User: The target is acetyl-CoA acetyltransferase from Bacillales.

Target sequence: MGIQAGMQQRVLYQADNQYVQNLKSVRHHLHNVCRQHVNQLVQVQTMDGQIVTGRILGCDRGLFYLGVQQHGGQRAFFGSSDEAILTLVLYELLVITLLYT

Starting nanobody, numbered sequentially along the chain: QVQLVESGGGMVQPGGSLRLSCAASGFTFRDYIMAWVRRAPGKGPEWVSTIIANLGLTYYADSVKGRFTISRDNAKNTLYLQMNSLKPEDTALYYCARGHRYIARPRGVDYEYWGQGTQVTVSS

Folding the sequences together gives this model.
């Protein structure tokens, strides 16, 4: 009803309220994981089936930052000049596994 | 259209200070890794400093640690470089650079977009 003359609007999608609350809860939980495990080595699985190993750098809004080694050697150390920063979409993360050595 | 516009360069005596600014537009500034890269006369690009989004993570080349401070104001879409204790070897054209969307090397020179640069000249 608030549509101005000559313009048409139609909602194509509106998320369910429960789904939205679940997303907010997941975001909060993942931000806590980021804060609690900064600099720790993890393996991350994504919705697309990607498996990535790296050091947690942090989260900001809907983004997750992971430090990864470009050369992939067994002796690679994180924080070096070879480290790259992978930016992942937080809601696409399925599993974050802490890696003990 | 991505735009990066540097300012604040100039001539300064050794030991002096300058603050560079980079005004960013055409993208969601807060989401990107940003860096300063410099090019001295007759030399290739040299990475100076990098800042990660809103994480408080900063990286510095060994040649500038303790003298330079990178910062950003995400509300103003502006990147800064505070340069103190300037030396003649800091003389260069300083570029603001934006990292790639999903992967970046904070200590390198592989950035997706660059400004035109602002000249810093340190002379005795």
């Amino acid at each position: 009803m608030g549509i101005q003359a000559g313009m048409q609007q139609r909602v194509l999608y509106q998320a369910d309220n429960q789904y939205v609350q679940n997303l907010k809860s997941v975001r909060h939980h993942l931000h806590n994981v980021c804060r609690q495990h900064v600099n720790q080595l993890v393996q991350v699985q994504t919705m697309d089936g990607q498996i990535v190993t790296g050091r947690i750098l942090g989260c900001d809004r809907g983004l997750f930052y992971l430090g990864v080694q470009q050369h992939g050697g067994q002796r690679a150390f994180f924080g070096s000049s070879d480290e790259a920063i992978l930016t992942l979409v937080l809601y696409e993360l399925l599993v974050i596994t802490l890696l003990y050595t | 259209q991505v735009q990066l516009v540097e300012s604040g360069g100039g001539m300064v005596q050794p030991g002096g200070s300058l603050r560079l600014s980079c005004a960013a537009s055409g993208f969601t500034f807060r989401d990107y890794i940003m860096a300063w890269v410099r090019r001295a006369p007759g030399k290739g690009p040299e990475w100076v400093s990098t800042i990660i989004a809103n994480l408080g993570l900063t990286y510095y080349a060994d040649s500038v640690k303790g003298r330079f401070t990178i910062s950003r104001d995400n509300a103003k879409n502006t990147l800064y470089l505070q340069m103190n204790s300037l030396k003649p070897e800091d003389t260069a054209l300083y570029y603001c650079a934006r990292g790639h969307r999903y992967i970046a090397r904070p200590r390198g020179v592989d950035y997706e977009y660059w400004g035109q640069g602002t000249q810093v000249t340190v002379s005795s």

All structures here are computed, so every effect on binding is a prediction rather than a measurement.

The first step is Tyr102Asp in the binder's CDR3, where the tyrosine's backbone hydrogen bonds to that of target Thr87. How does its predicted affinity compare with the starting reference?

Expert: It is predicted to outperform the reference, so Tyr102Asp carries forward. Aspartate keeps the same backbone bond. The contacts don't explain the gain, though the site may prefer a polar side chain to an aromatic ring.

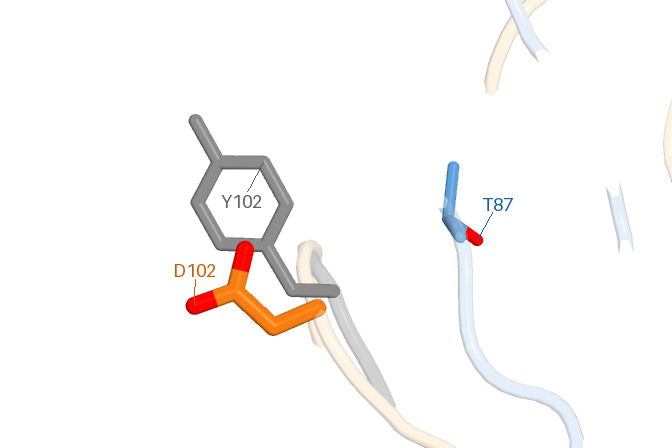
Tyr102Asp beside target Thr87, with the old side chain in gray, the new one in orange and the target in blue. Here and below, any dashes link polar atoms that lie close in one sampled model; the text goes by what most predictions agree on, which may be fewer bonds.

User: Binder Arg105, also in CDR3, rests against target Gln70. How does modelled binding shift, if at all, with Arg105Asn?

Expert: It doesn't shift appreciably in the model, and the reference keeps arginine. Asparagine hydrogen bonds to Gln70, which suggests that a shorter, neutral side chain can serve here and the positive charge is dispensable.

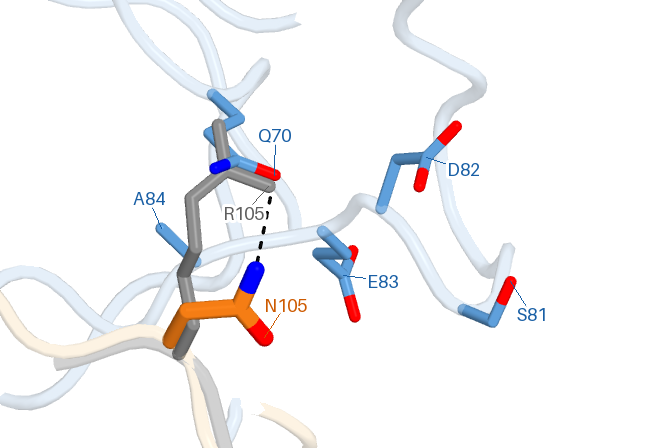
Arg105Asn with target Gln70 and the stretch from Ser81 to Ala84.

User: In CDR2, binder Asn54 lies against target Asp60. Does Asn54Ser leave predicted affinity intact?

Expert: Yes, predicted affinity is intact, and the reference stays as it is. Serine only grazes Asp60, while binder Ile52 gains contact with target Tyr65. Binder Asp31 loses a backbone hydrogen bond to Tyr65 but also escapes the like charge of Asp60, so these changes may offset one another.

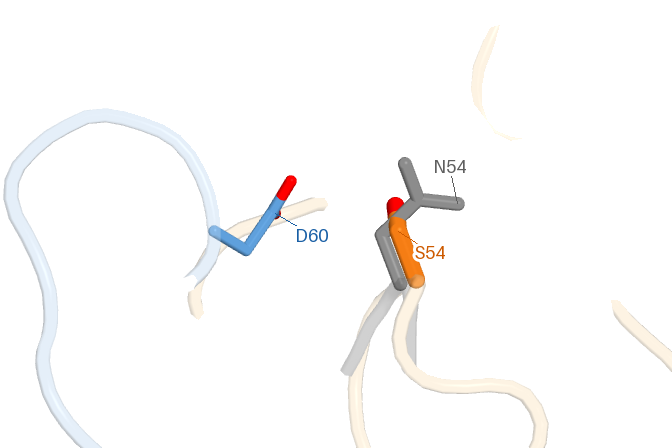
Asn54Ser next to target Asp60.

User: Binder Leu55 in CDR2 nestles against target Leu57, Gly58 and Tyr65. What happens if we go with Leu55Thr?

Expert: Predicted binding gets weaker, so leucine stays. Threonine still touches Gly58 and Tyr65 but no longer reaches target Leu57. New contacts from binder Ile52 to Tyr65 and binder Tyr59 to target Ile85 don't make up the difference. A short, polar side chain probably covers this hydrophobic patch less well.

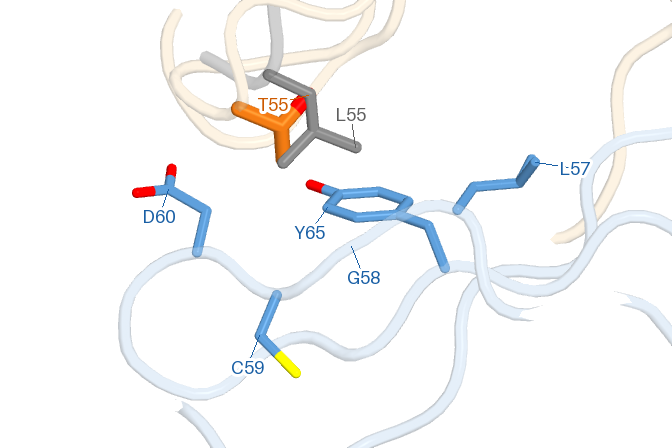
Leu55Thr with target Leu57, Gly58 and Tyr65.

User: Suppose someone swaps in Ala53Pro, where the binder's CDR2 alanine touches target Tyr65. Would that be an upgrade?

Expert: No, a predicted downgrade, and the edit is dropped. Proline still meets Tyr65, and binder Asn54 even gains a hydrogen bond to target Asp60. The contacts don't account for the loss, but proline's ring restricts the backbone and may strain the loop.

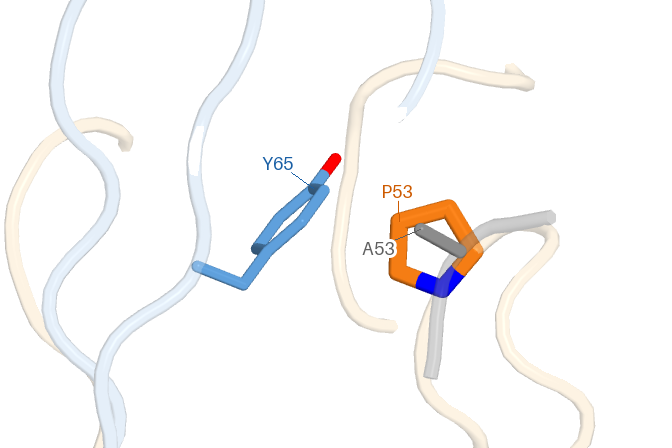
Ala53Pro beside target Tyr65.

User: Back at binder Arg105, which leans on target Gln70, how does Arg105Gly compare with the reference?

Expert: It falls far short in the predictions, so arginine remains. The variant has no reliable docked position from which to read contacts. Since asparagine is tolerated, the likely trouble is having no side chain at all, which removes a contact surface and makes CDR3 more flexible.

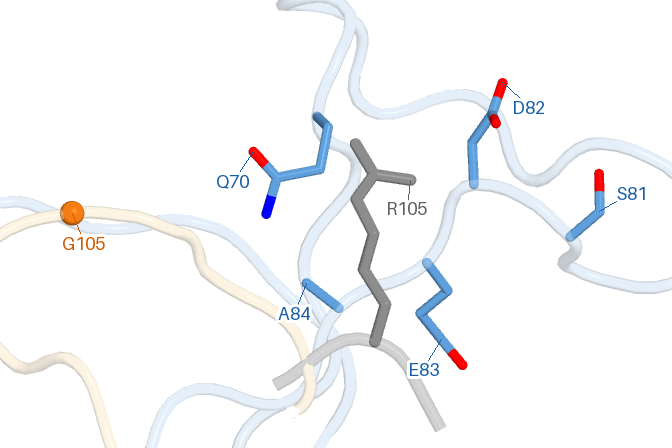
Arg105Gly laid onto the earlier design's pose, with target Gln70 and Ser81 to Ala84.

User: Binder Asp102 pairs backbone to backbone with target Thr87. Can you tell me whether Asp102Lys shifts computed binding?

Expert: Computed binding hardly shifts, and aspartate stays. Lysine makes the same backbone bond. With opposite charges faring alike, the earlier gain probably owes more to replacing tyrosine than to adding a negative charge.

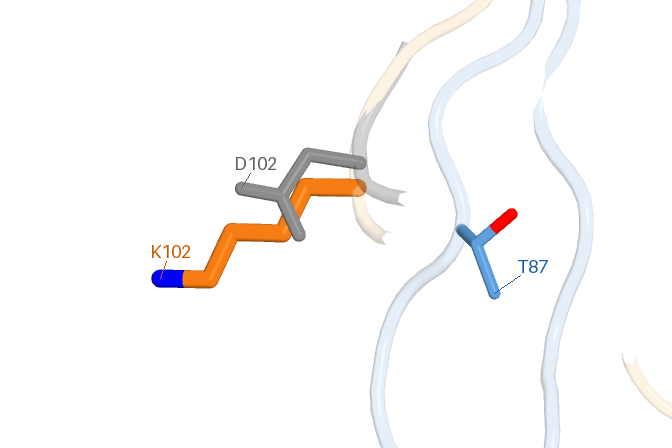
Asp102Lys beside target Thr87.

User: Binder Pro106 in CDR3 sits against target Ile85. Does Pro106Tyr leave the expected affinity intact?

Expert: No, expected affinity drops sharply, and proline is retained. The model cannot place this variant with confidence. Proline may hold the loop in a shape that fits against Ile85, or tyrosine may simply be too bulky for the space.

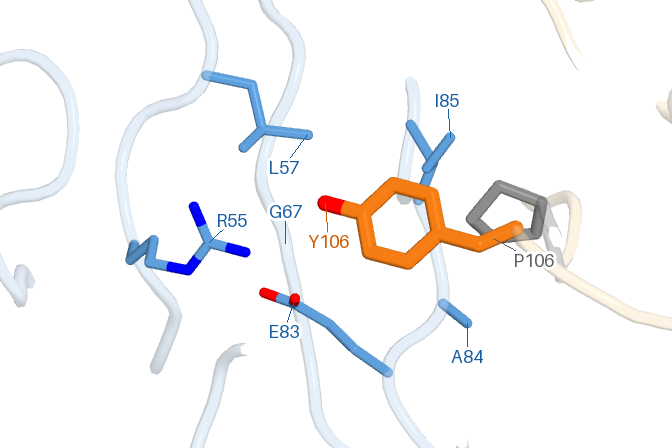
Pro106Tyr with target residues including Leu57, Ala84 and Ile85.

User: In the reference, binder Asp31 of CDR1 touches target Leu63, makes a backbone hydrogen bond to Tyr65 and sits near the like charge of Asp60. What happens with Asp31Glu?

Expert: Predicted binding improves, and Asp31Glu joins Tyr102Asp in the reference. Glutamate keeps the Leu63 contact and the bond to Tyr65, but is no longer close to Asp60. Its extra methylene probably lets the two negative charges move apart while the useful contacts hold.

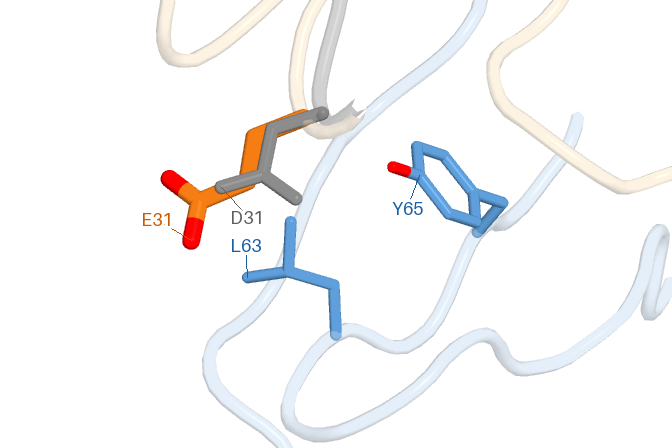
Asp31Glu with target Leu63 and Tyr65.

User: Binder Arg105 now only brushes target Gln70, Glu83 and Ala84. Would swapping in Arg105His be an upgrade?

Expert: No, the prediction is more of a wash, and the reference is unchanged. Histidine settles more closely against Gln70 and Ala84 without a clear benefit. The position seems to accept varied polar side chains, although it does not tolerate glycine.

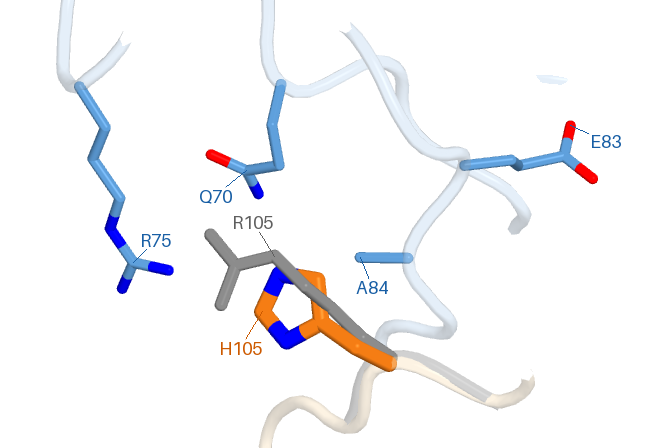
Arg105His among target Gln70, Arg75, Glu83 and Ala84.

User: Binder Ala53 still contacts target Tyr65. With Glu31 now in the binder, how does Ala53Pro compare with the reference?

Expert: It is again predicted to fall short, so alanine stays. Proline keeps the Tyr65 contact and adds nothing elsewhere. A loss in both backgrounds supports the idea that its rigid backbone suits this part of CDR2 poorly.

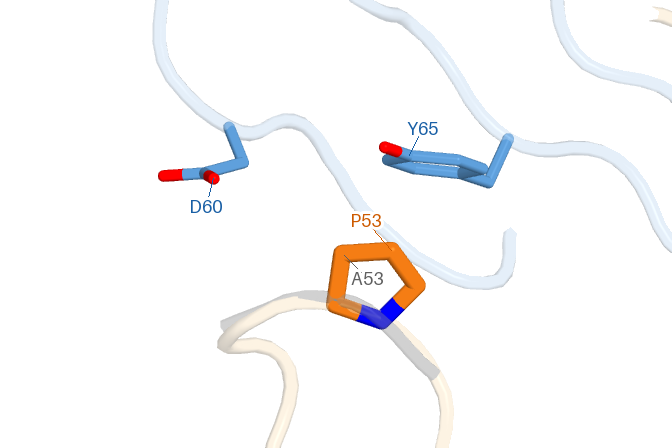
Ala53Pro with target Asp60 and Tyr65.

User: Binder Asp102 still has its backbone bond to target Thr87. How does modelled binding shift, if at all, with Asp102Lys on this reference?

Expert: There is no real shift in the model, and aspartate is kept. Lysine preserves the bond and adds contact with target Leu86. Meanwhile, binder Glu31 loses its backbone bond to target Tyr65, and binder Arg101 comes away from target Leu63. These may balance out, and again neither charge is favored.

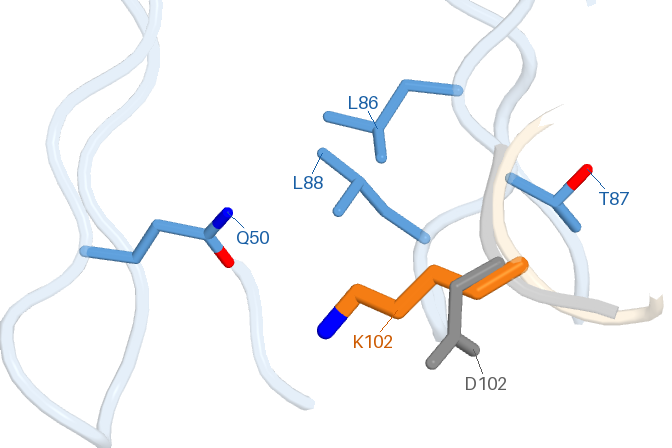
Asp102Lys with target Gln50, Leu86, Thr87 and Leu88.

User: Binder Arg30 in CDR1 forms a salt bridge with target Asp60 and lies against target Arg61, despite their shared positive charge. Does Arg30Met leave predicted affinity intact?

Expert: No, predicted affinity drops steeply, so arginine stays. Methionine still touches Arg61 but cannot form the salt bridge, and binder Arg101 loses contact with target Leu63. Pairing with Asp60 appears to be worth much more than relieving any repulsion from Arg61.

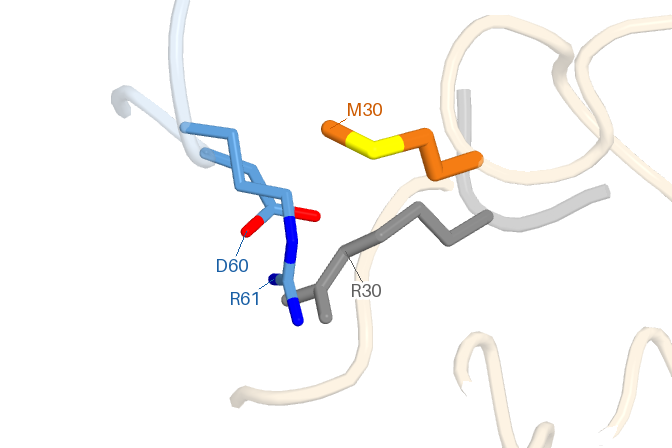
Arg30Met beside target Asp60 and Arg61.

User: What happens if we go with Leu55Met, replacing the binder leucine that covers target Leu57, Gly58 and Tyr65?

Expert: Computed binding gets weaker, and the edit is set aside. Methionine finds no consistent contact with the target, and binder Glu31 loses its backbone bond to Tyr65. Taken with the threonine result, this suggests that the patch favors leucine's size and branched shape as well as its hydrophobicity.

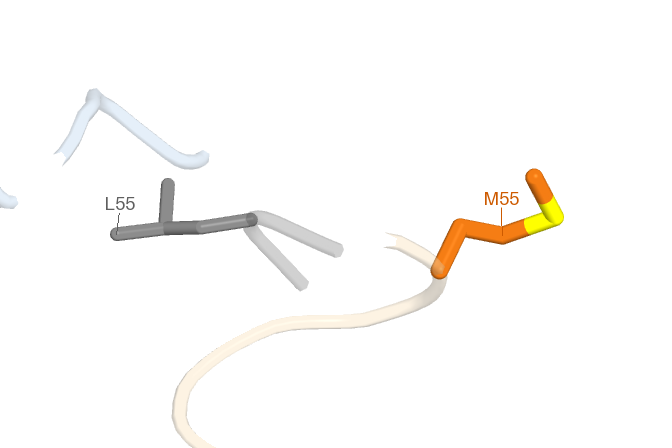
Leu55Met with the old binder laid onto the new pose and no target residue near enough to draw.

User: Suppose someone swaps in Ile103Leu, where the binder's CDR3 isoleucine meets target Ala84. Is that an upgrade?

Expert: No, it is predicted to be about even, so isoleucine remains. Leucine keeps the Ala84 contact and also reaches target Leu86. The two side chains are equally large and both hydrophobic, which probably lets either lie along this strand.

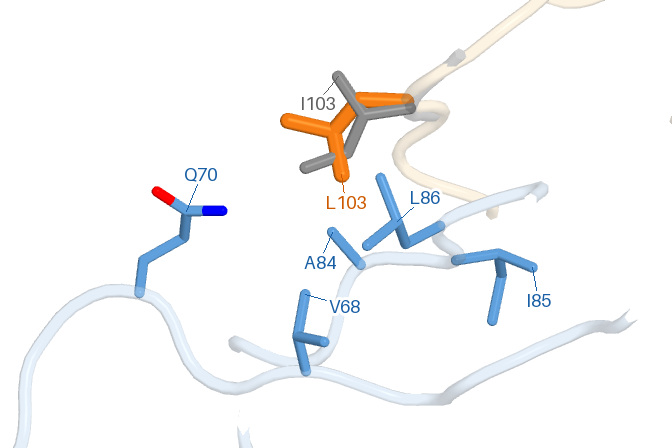
Ile103Leu with target Val68, Gln70 and Ala84 to Leu86.

User: Binder Arg30 bridges to target Asp60 and rests on Arg61. I would like to know how Arg30Lys compares with the reference.

Expert: Its predicted affinity falls far below the reference, which keeps arginine. No dependable pose emerges, so lysine's contacts are unknown. Positive charge alone seems insufficient. Arginine's longer reach and flat guanidinium group, which can donate several hydrogen bonds, may be needed to engage Asp60.

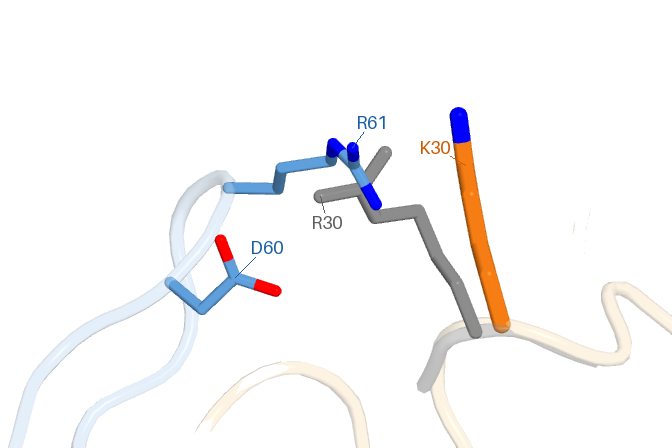
Arg30Lys with target Asp60 and Arg61.

User: Binder Ala104 in CDR3 shares a backbone hydrogen bond with target Ile85. How does predicted binding shift, if at all, with Ala104Val?

Expert: Predicted binding shifts upward, and Ala104Val enters the reference. Valine keeps the backbone bond, while binder Glu31 loses its bond to target Tyr65 and binder Arg101 loses contact with target Leu63. The contacts don't explain the gain. Valine favors extended backbones, so it may steady CDR3 alongside the target strand.

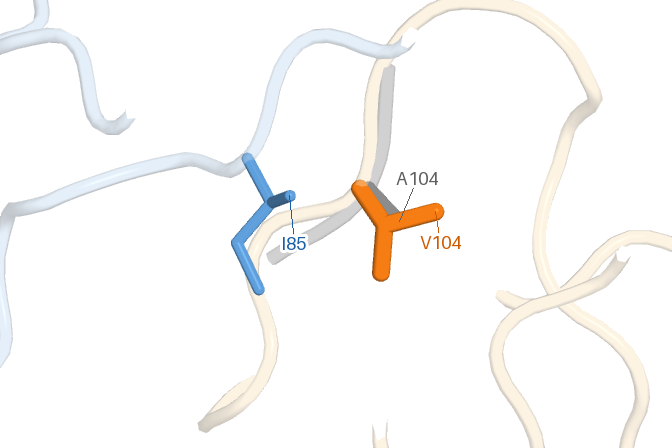
Ala104Val beside target Ile85.

User: Which design ranks best overall, and what does this target want from a binder?

Expert: The best combines Asp31Glu, Tyr102Asp and Ala104Val. It is predicted to bind far better than the start, with a confidently modelled interface.

Its sequence is: QVQLVESGGGMVQPGGSLRLSCAASGFTFREYIMAWVRRAPGKGPEWVSTIIANLGLTYYADSVKGRFTISRDNAKNTLYLQMNSLKPEDTALYYCARGHRDIVRPRGVDYEYWGQGTQVTVSS

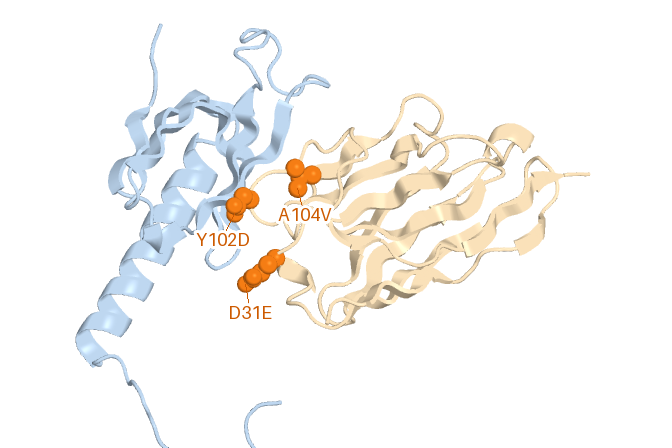
The whole final complex, with the target in pale blue, the binder in pale orange and the side chains from Asp31Glu, Tyr102Asp and Ala104Val as orange spheres.

The predictions favor a CDR3 that runs along a target strand, with binder positions 102 and 104 bonding to the backbones of target Thr87 and Ile85. Aspartate or lysine suits 102, and valine is preferred to alanine at 104. Between them, isoleucine or leucine can cover target Ala84 and Leu86. Binder position 105 accepts arginine, asparagine or histidine near target Gln70, while binder Pro106 joins Ile33, Ile52 and Tyr59 around target Ile85.

In CDR1, they favor arginine at 30 for the salt bridge to target Asp60, and glutamate at 31 to touch target Leu63 while staying clear of Asp60's charge. In CDR2, they favor alanine at 53 and leucine at 55 against target Tyr65.

The binder substitutions to avoid are proline at 53, threonine or methionine at 55, and above all those with the largest predicted losses: methionine or lysine at 30, glycine at 105 and tyrosine at 106.